# Mutating a minibinder against SdhE

The target was the bacterial FAD assembly factor SdhE.

Target sequence: MLEDLDIARRRLRFRSWHRGTKETDLILGSFADAHVGGFDAAQLDRYEALLEEEDPDIYAWLTGGVAAPERVRSDVLELLLKFRYQPRP

Starting binder sequence: SLLEILTDLLNEVEDLFNEFYAPHFGKEELSKKEKREHKETNKLLDLFYEKLEKKKSAEEFEKFLKETIELIKENIYNSAAEAIEKFRELLDRQ

In silico complex, binder last:
Amino acid sequence: MLEDLDIARRRLRFRSWHRGTKETDLILGSFADAHVGGFDAAQLDRYEALLEEEDPDIYAWLTGGVAAPERVRSDVLELLLKFRYQPRP
Amino acid sequence: SLLEILTDLLNEVEDLFNEFYAPHFGKEELSKKEKREHKETNKLLDLFYEKLEKKKSAEEFEKFLKETIELIKENIYNSAAEAIEKFRELLDRQ
């Protein structure tokens, strides 16, 4: 029952949608909606750690302006970099 | 079913939170005060999920979710600072 409520994934989706700017909300929130449901426990931990990073740093990695440092590189970050949310008008 | 009832309650908490505790969701730009309040309310929702994860029965889940809904609805006319404090008080009791 408690597992079926999926609280851990709800928490991460909420954090993804509530970063504080429209651009980061749309990118991270849309990514979470597409991917977090399929993450295993290790991927959820890696995504949670990624969400602890500062939004300007994450945005710089997403736009290719700064290469992500080794300490944050993961399969989850690679998925995010490939995701490339492109909002439609 | 019981799972559907708890799911609906949790969805309602999340909907109410977005409407009343995170009214700045999706805004292009936040003021310094709004950023501070947004950060505080996000910390409270993280704590909400943490407390929810530690509940041991469907009865405890349902009671906590209903108390949270009632608290949010009771505070819709309060200042952000008061609403934040009331939510923290509820969470500290859990």

Every structure and binding change here came from a model's assessment of each variant's interface, not from measurement.

## Round 1

We begin with p.Leu45Val, for which predicted affinity rose sharply. On the binder's second helix, both leucine and valine rested against target Phe14, but with valine, binder Tyr21 also reached target Phe14 and His18. The shorter side chain may have let the helices settle more closely around the aromatic ring. This variant became the parent sequence.

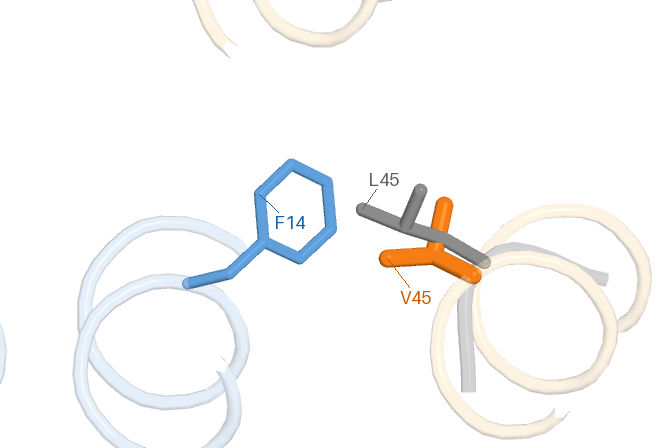
Here p.Leu45Val is shown beside target Phe14, with the old side chain gray, the new one orange and target residues blue. These views use one predicted model apiece and draw its polar contacts as dashes; the text counts only contacts that most of the models share.

## Round 2

The pair p.Asn18Asp + p.Phe61Gln ranked higher and was carried forward. On helix 1, Asp18 kept the hydrogen bond to target His18. On helix 3, Gln61 lay against target Met1 and Leu2 as phenylalanine had, and added a hydrogen bond to the Leu2 backbone, something a phenyl ring cannot offer. Binder Leu10 also met target Leu2, and binder Lys27 formed a backbone hydrogen bond with target Lys22. Neither mutation could be credited separately.

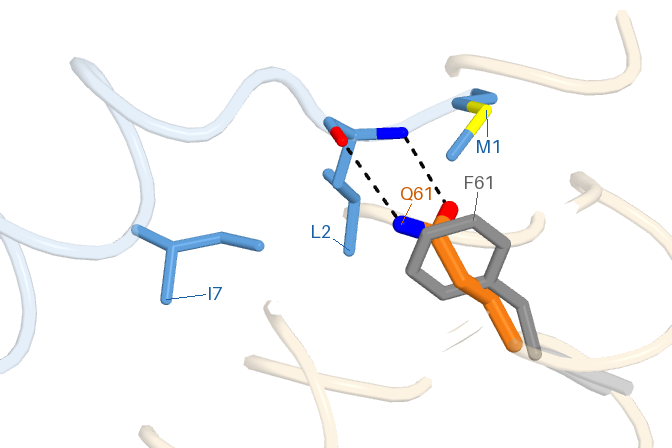
The mutation p.Phe61Gln is shown with target Met1, Leu2 and Ile7.

## Round 3

Next, p.Leu10Arg + p.Lys27Met + p.Leu52Phe was predicted to destabilize the complex severely. In the parent sequence, Leu10 touched target Leu2 and Arg10, Lys27 bonded to target Lys22, and Leu52 covered target Ile7. The variant could not be placed reliably. An arginine facing target Arg10 might have been repelled, though either accompanying mutation could have contributed.

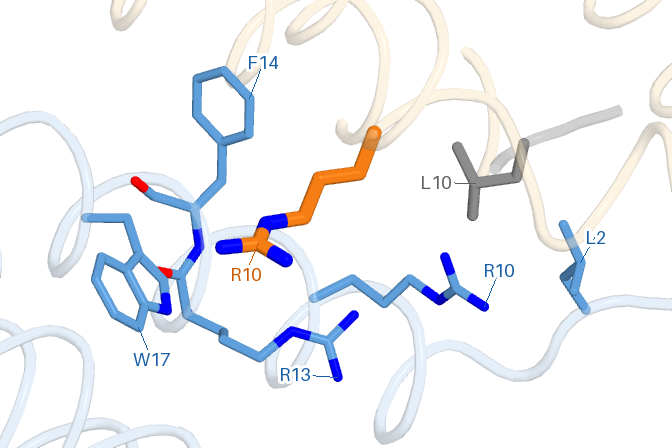
The variant is overlaid on the earlier pose, showing p.Leu10Arg near target Leu2, Arg10 and Phe14.

## Round 4

With p.Phe17Arg + p.Asp18Gly + p.Tyr49Trp, predicted binding was greatly reduced. Binder Phe17 had met target Phe14, Asp18 had bonded to target His18, and Tyr49 had spanned target Ile7, Arg10 and Arg11. No trustworthy arrangement emerged for the variant, so the added charge, a helix-loosening glycine and the bulkier ring all remained suspects.

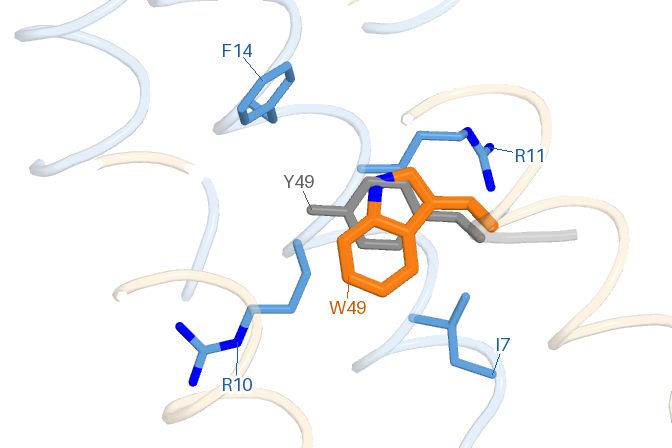
Target Ile7, Arg10, Arg11 and Phe14 are drawn around p.Tyr49Trp.

## Round 5

On its own, p.Glu53Ala was predicted to be neutral. On helix 2, Glu53 had touched target Ile7 and the similarly charged Asp4. Alanine kept only the Ile7 contact, while binder Asp46 gained a salt bridge to target Arg11. Relieving the repulsion apparently counted for little, and the parent sequence stayed.

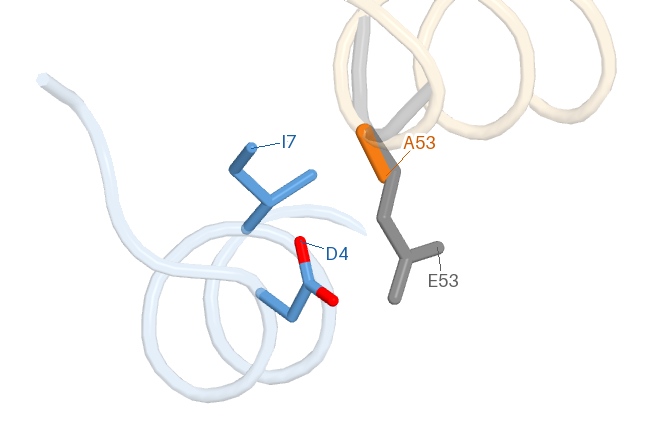
The mutation p.Glu53Ala is shown with target Asp4 and Ile7.

## Round 6

The combination p.Thr7Leu + p.Glu53Lys left predicted binding essentially unchanged. Binder Thr7 had only grazed the target, whereas Leu7 leaned on target Leu2, and Lys53 stayed against target Asp4 and Ile7. Gains may have been offset by losses, as binder Leu10 left target Leu2 and binder Asn42 lost its bond to target His18.

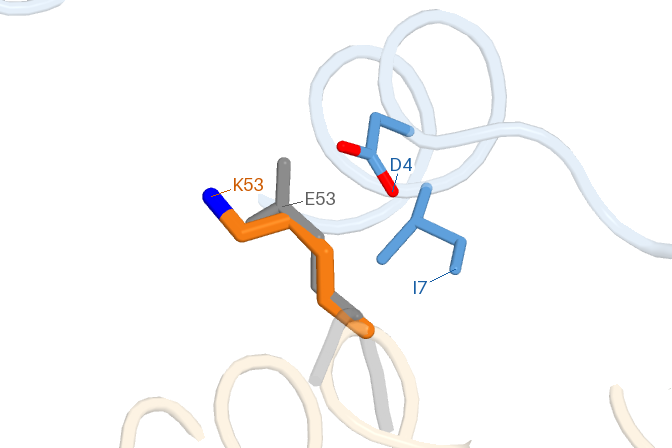
Target Asp4 and Ile7 appear beside p.Glu53Lys.

## Round 7

Then came p.Glu53Asn, which ranked about level with the parent sequence. The neutral amide replaced the like-charge pairing with a hydrogen bond to target Asp4 and still touched target Ile7. Better local chemistry on paper brought no predicted reward.

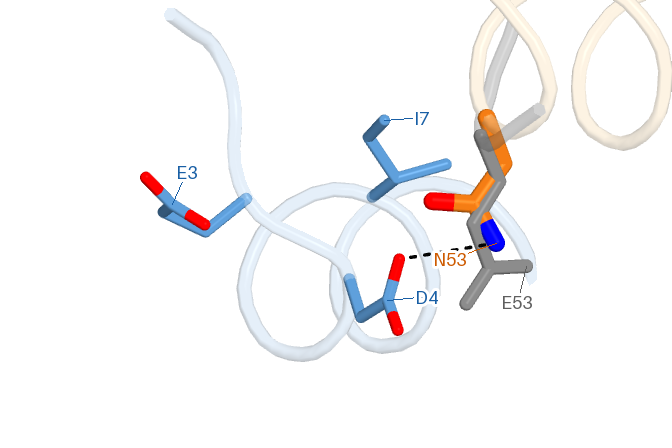
This view shows p.Glu53Asn with target Glu3, Asp4 and Ile7.

## Round 8

For p.Leu3Lys, predicted affinity held steady. Near the start of helix 1, the binder exchanged a hydrophobic contact with target Leu2 for a salt bridge to target Asp6, plausibly an even trade. Leucine was retained.

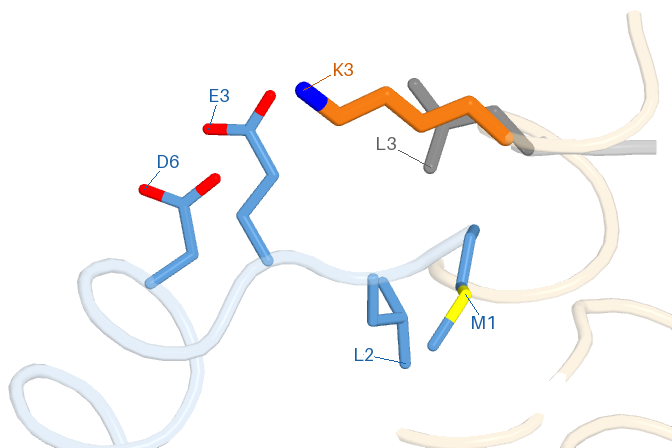
Target Met1, Leu2, Glu3 and Asp6 are drawn with p.Leu3Lys.

## Round 9

Together, p.Phe17Met + p.Tyr49Asp were predicted to be strongly deleterious. Binder Met17 still met target Phe14 and also reached His18. Binder Asp49 touched target Ile7 and formed a salt bridge with Arg11, but lost tyrosine's contact with Arg10. A charge pair may have been a poor substitute for a broad ring, although both mutations removed an aromatic group.

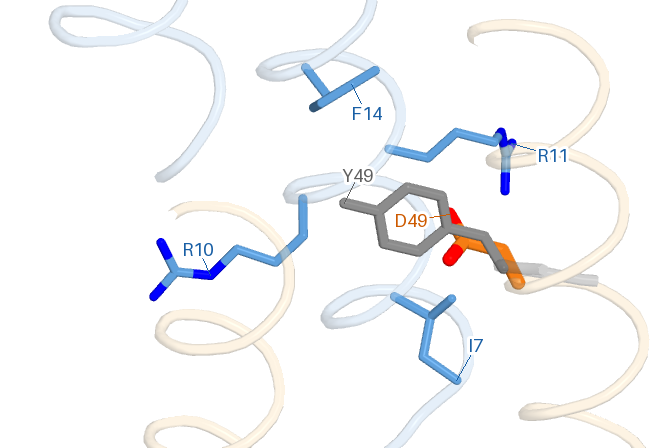
The mutation p.Tyr49Asp appears among target Ile7, Arg10, Arg11 and Phe14.

## Round 10

After p.Asp18Asn + p.Asn42Pro, predicted affinity fell. Both binder positions lost their hydrogen bonds to target His18, and the binder's loop lost contact with target Gly20 and Lys22. Asn18 had made its bond in earlier designs, so proline distorting helix 2 seemed the likelier cause.

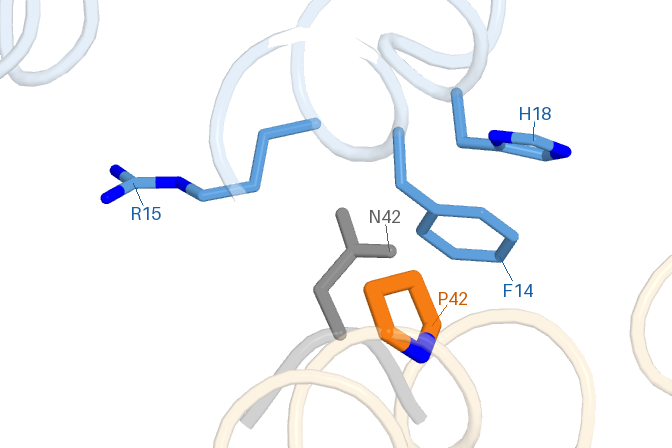
Here p.Asn42Pro is shown with target Phe14, Arg15 and His18.

## Round 11

The triple p.Leu3Lys + p.Glu53Ala + p.Lys56Glu ranked about the same as the parent sequence. Binder Lys3 again swapped target Leu2 for Asp6, and Ala53 kept only target Ile7. Binder loop position 56 hardly reached target Met1 with either charge, which may explain why the reversal went unnoticed.

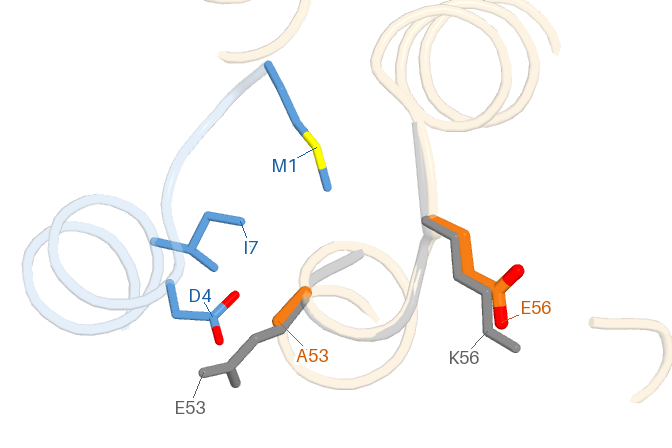
Target Met1, Asp4 and Ile7 accompany p.Glu53Ala + p.Lys56Glu.

## Round 12

The variant p.Asn42Gln + p.Tyr49Ala + p.Leu52Trp ranked far lower. These mutations, all on helix 2, lengthened the amide that had bonded to target His18, removed the ring lying across target Ile7, Arg10 and Arg11, and added bulk beside Ile7. With no dependable structure for the variant, the blame could not be divided.

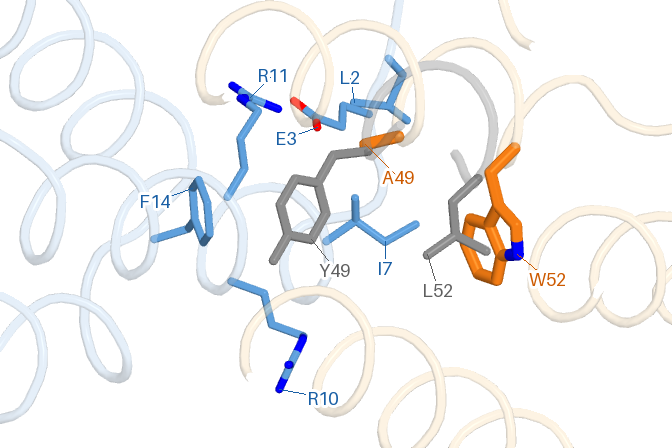
This view shows p.Tyr49Ala + p.Leu52Trp near target Leu2, Ile7, Arg10 and Arg11.

## Round 13

The pair p.Asn11Glu + p.Glu53Ala was predicted to be neutral. On helix 1, Asn11 had hydrogen-bonded to target Arg10, which Glu11 merely brushed despite its complementary charge. Binder Ala53 stayed on target Ile7, as in round 5. The Asn11 bond therefore looked dispensable.

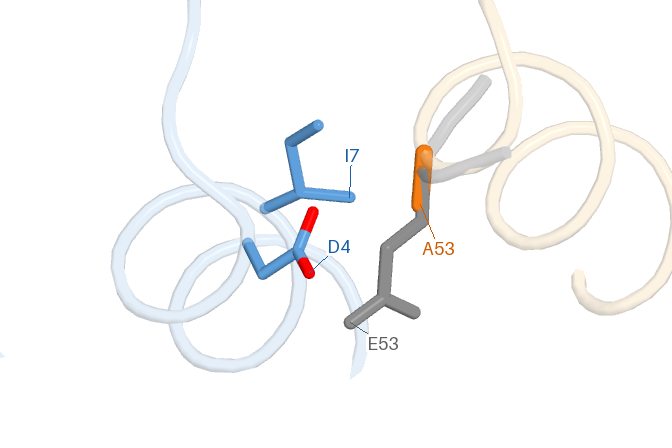
Target Asp4 and Ile7 are drawn beside p.Glu53Ala.

## Round 14

With p.Val45Tyr, predicted affinity fell steeply. Tyrosine touched target Phe14 just as valine had, so the contacts alone did not explain the drop. Recall, though, that valine also outranked leucine: this site probably had room only for a compact side chain.

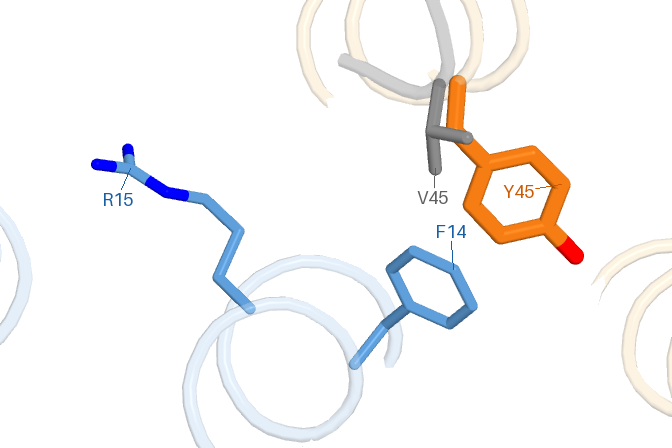
The mutation p.Val45Tyr is shown with target Phe14 and Arg15.

## Round 15

Under p.Lys27His + p.Glu53Val, predicted binding was about unchanged. In the binder's loop, His27 gave up the backbone hydrogen bond to target Lys22, while Val53 kept target Ile7 and left Asp4. The loop bond seemed to contribute little.

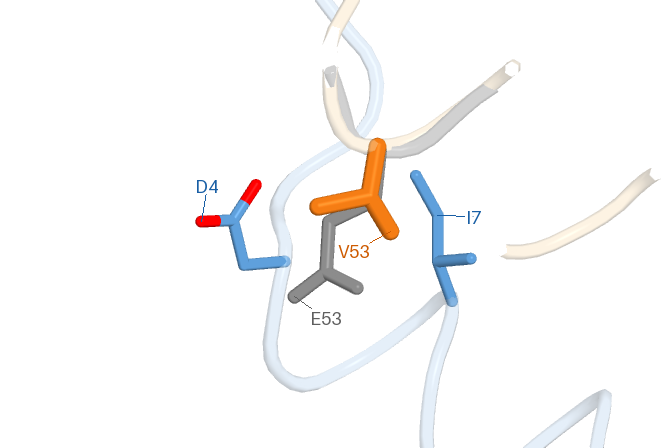
Here p.Glu53Val appears with target Asp4 and Ile7.

## Round 16

The set p.Glu4Lys + p.His38Lys + p.Glu53Pro was predicted neither to stabilize nor to destabilize the complex. Binder position 4 made no lasting contact either way. On helix 2, His38 had rested on target His18, Arg19 and Gly20, whereas Lys38 formed a salt bridge with target Asp25. Even proline was tolerated at binder position 53, still touching target Ile7.

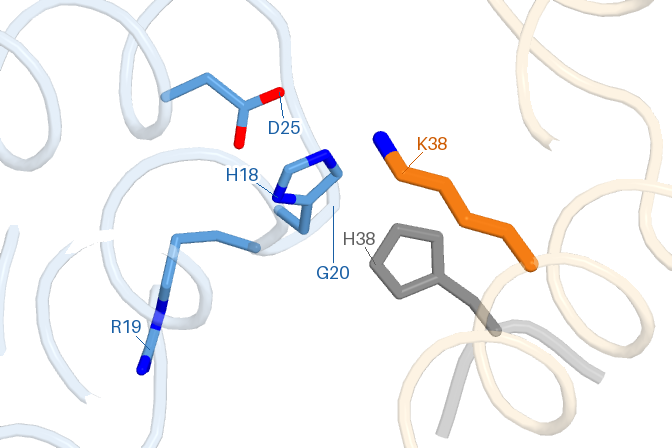
Target His18, Arg19, Gly20 and Asp25 are drawn around p.His38Lys.

## Round 17

For p.His38Phe + p.Glu53Ala + p.Leu90Phe, predicted binding was much reduced. Binder Phe38 kept target His18 and Gly20 but lost Arg19, Ala53 scarcely reached the target, and position 90 on helix 4 remained outside the interface. Binder Leu6 and Leu10 lost target Leu2, which the binder's own Leu2 picked up. This suggested a shifted helix 1, without showing which mutation was responsible.

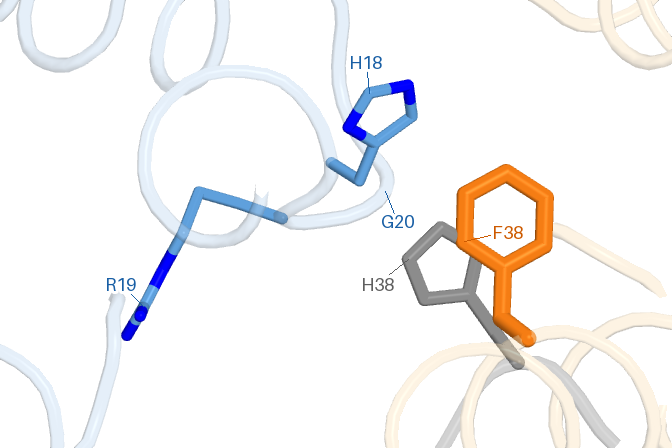
This view shows p.His38Phe with target His18, Arg19 and Gly20.

## Round 18

The combination p.Asp18Asn + p.Pro23Ile + p.Glu53Ala was predicted to be beneficial and became the parent sequence. Binder Asn18 kept the hydrogen bond to target His18, Ala53 kept target Ile7, and position 23 had no steady contact before or after. Binder Glu14, Asp46 and Tyr49 gained contacts with target Arg10, Arg11 and Phe14, respectively, while the loop let go of target Gly20 and Lys22. Replacing proline may have relaxed helix 1, but only p.Glu53Ala had been tested alone, and it was neutral.

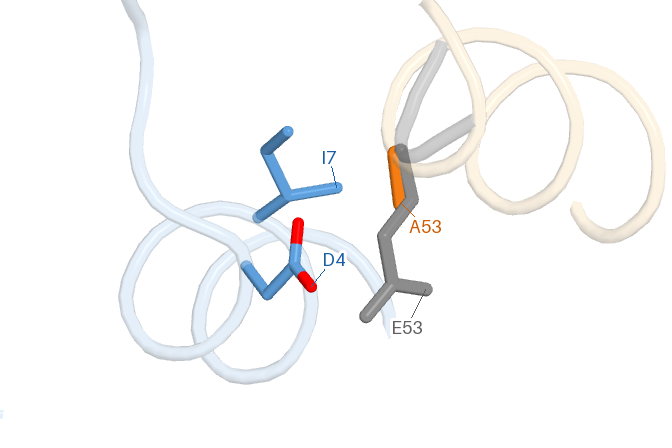
The mutation p.Glu53Ala is drawn with target Asp4 and Ile7.

## What SdhE wants from a binder

The best design came from round 18 and ranked far higher than the start, differing from it by p.Pro23Ile + p.Leu45Val + p.Glu53Ala + p.Phe61Gln.

Final binder sequence: SLLEILTDLLNEVEDLFNEFYAIHFGKEELSKKEKREHKETNKLVDLFYEKLAKKKSAEEQEKFLKETIELIKENIYNSAAEAIEKFRELLDRQ

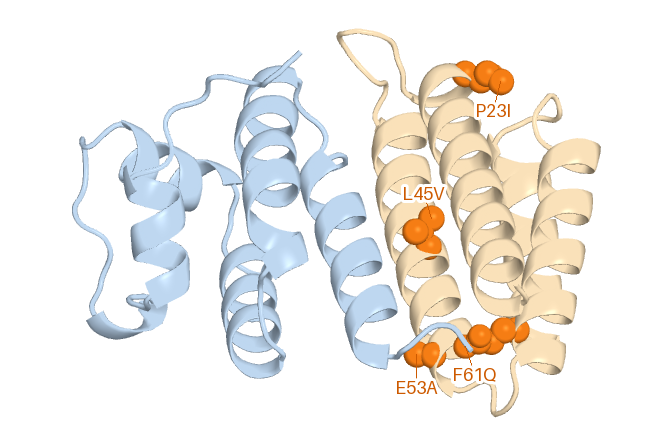
The whole final complex shows the target in pale blue, the binder in pale orange and side chains that differ from the start as orange spheres.

The predictions favored a close hydrophobic fit around target Phe14, with a compact valine at binder position 45 and aromatic rings at 17, 21 and 49. Binder Tyr49 also covered target Ile7, Arg10 and Arg11, while leucines at 3, 6, 10 and 52 met the patch formed by target Met1, Leu2 and Ile7.

Around that core, the favored design placed acidic Glu14 and Asp46 against the target's arginines, the amides Asn18 and Asn42 at target His18, and Gln61 at the backbone of target Leu2. Binder position 53 accepted varied side chains, and new salt bridges at the edges brought no clear predicted gain.

The clearest thing to avoid was bulk at binder position 45. Less certainly, since these mutations came in groups, the predictions also disfavored arginine at 10, phenylalanine at 38, proline at 42, large rings at 52, and replacing Phe17 or Tyr49.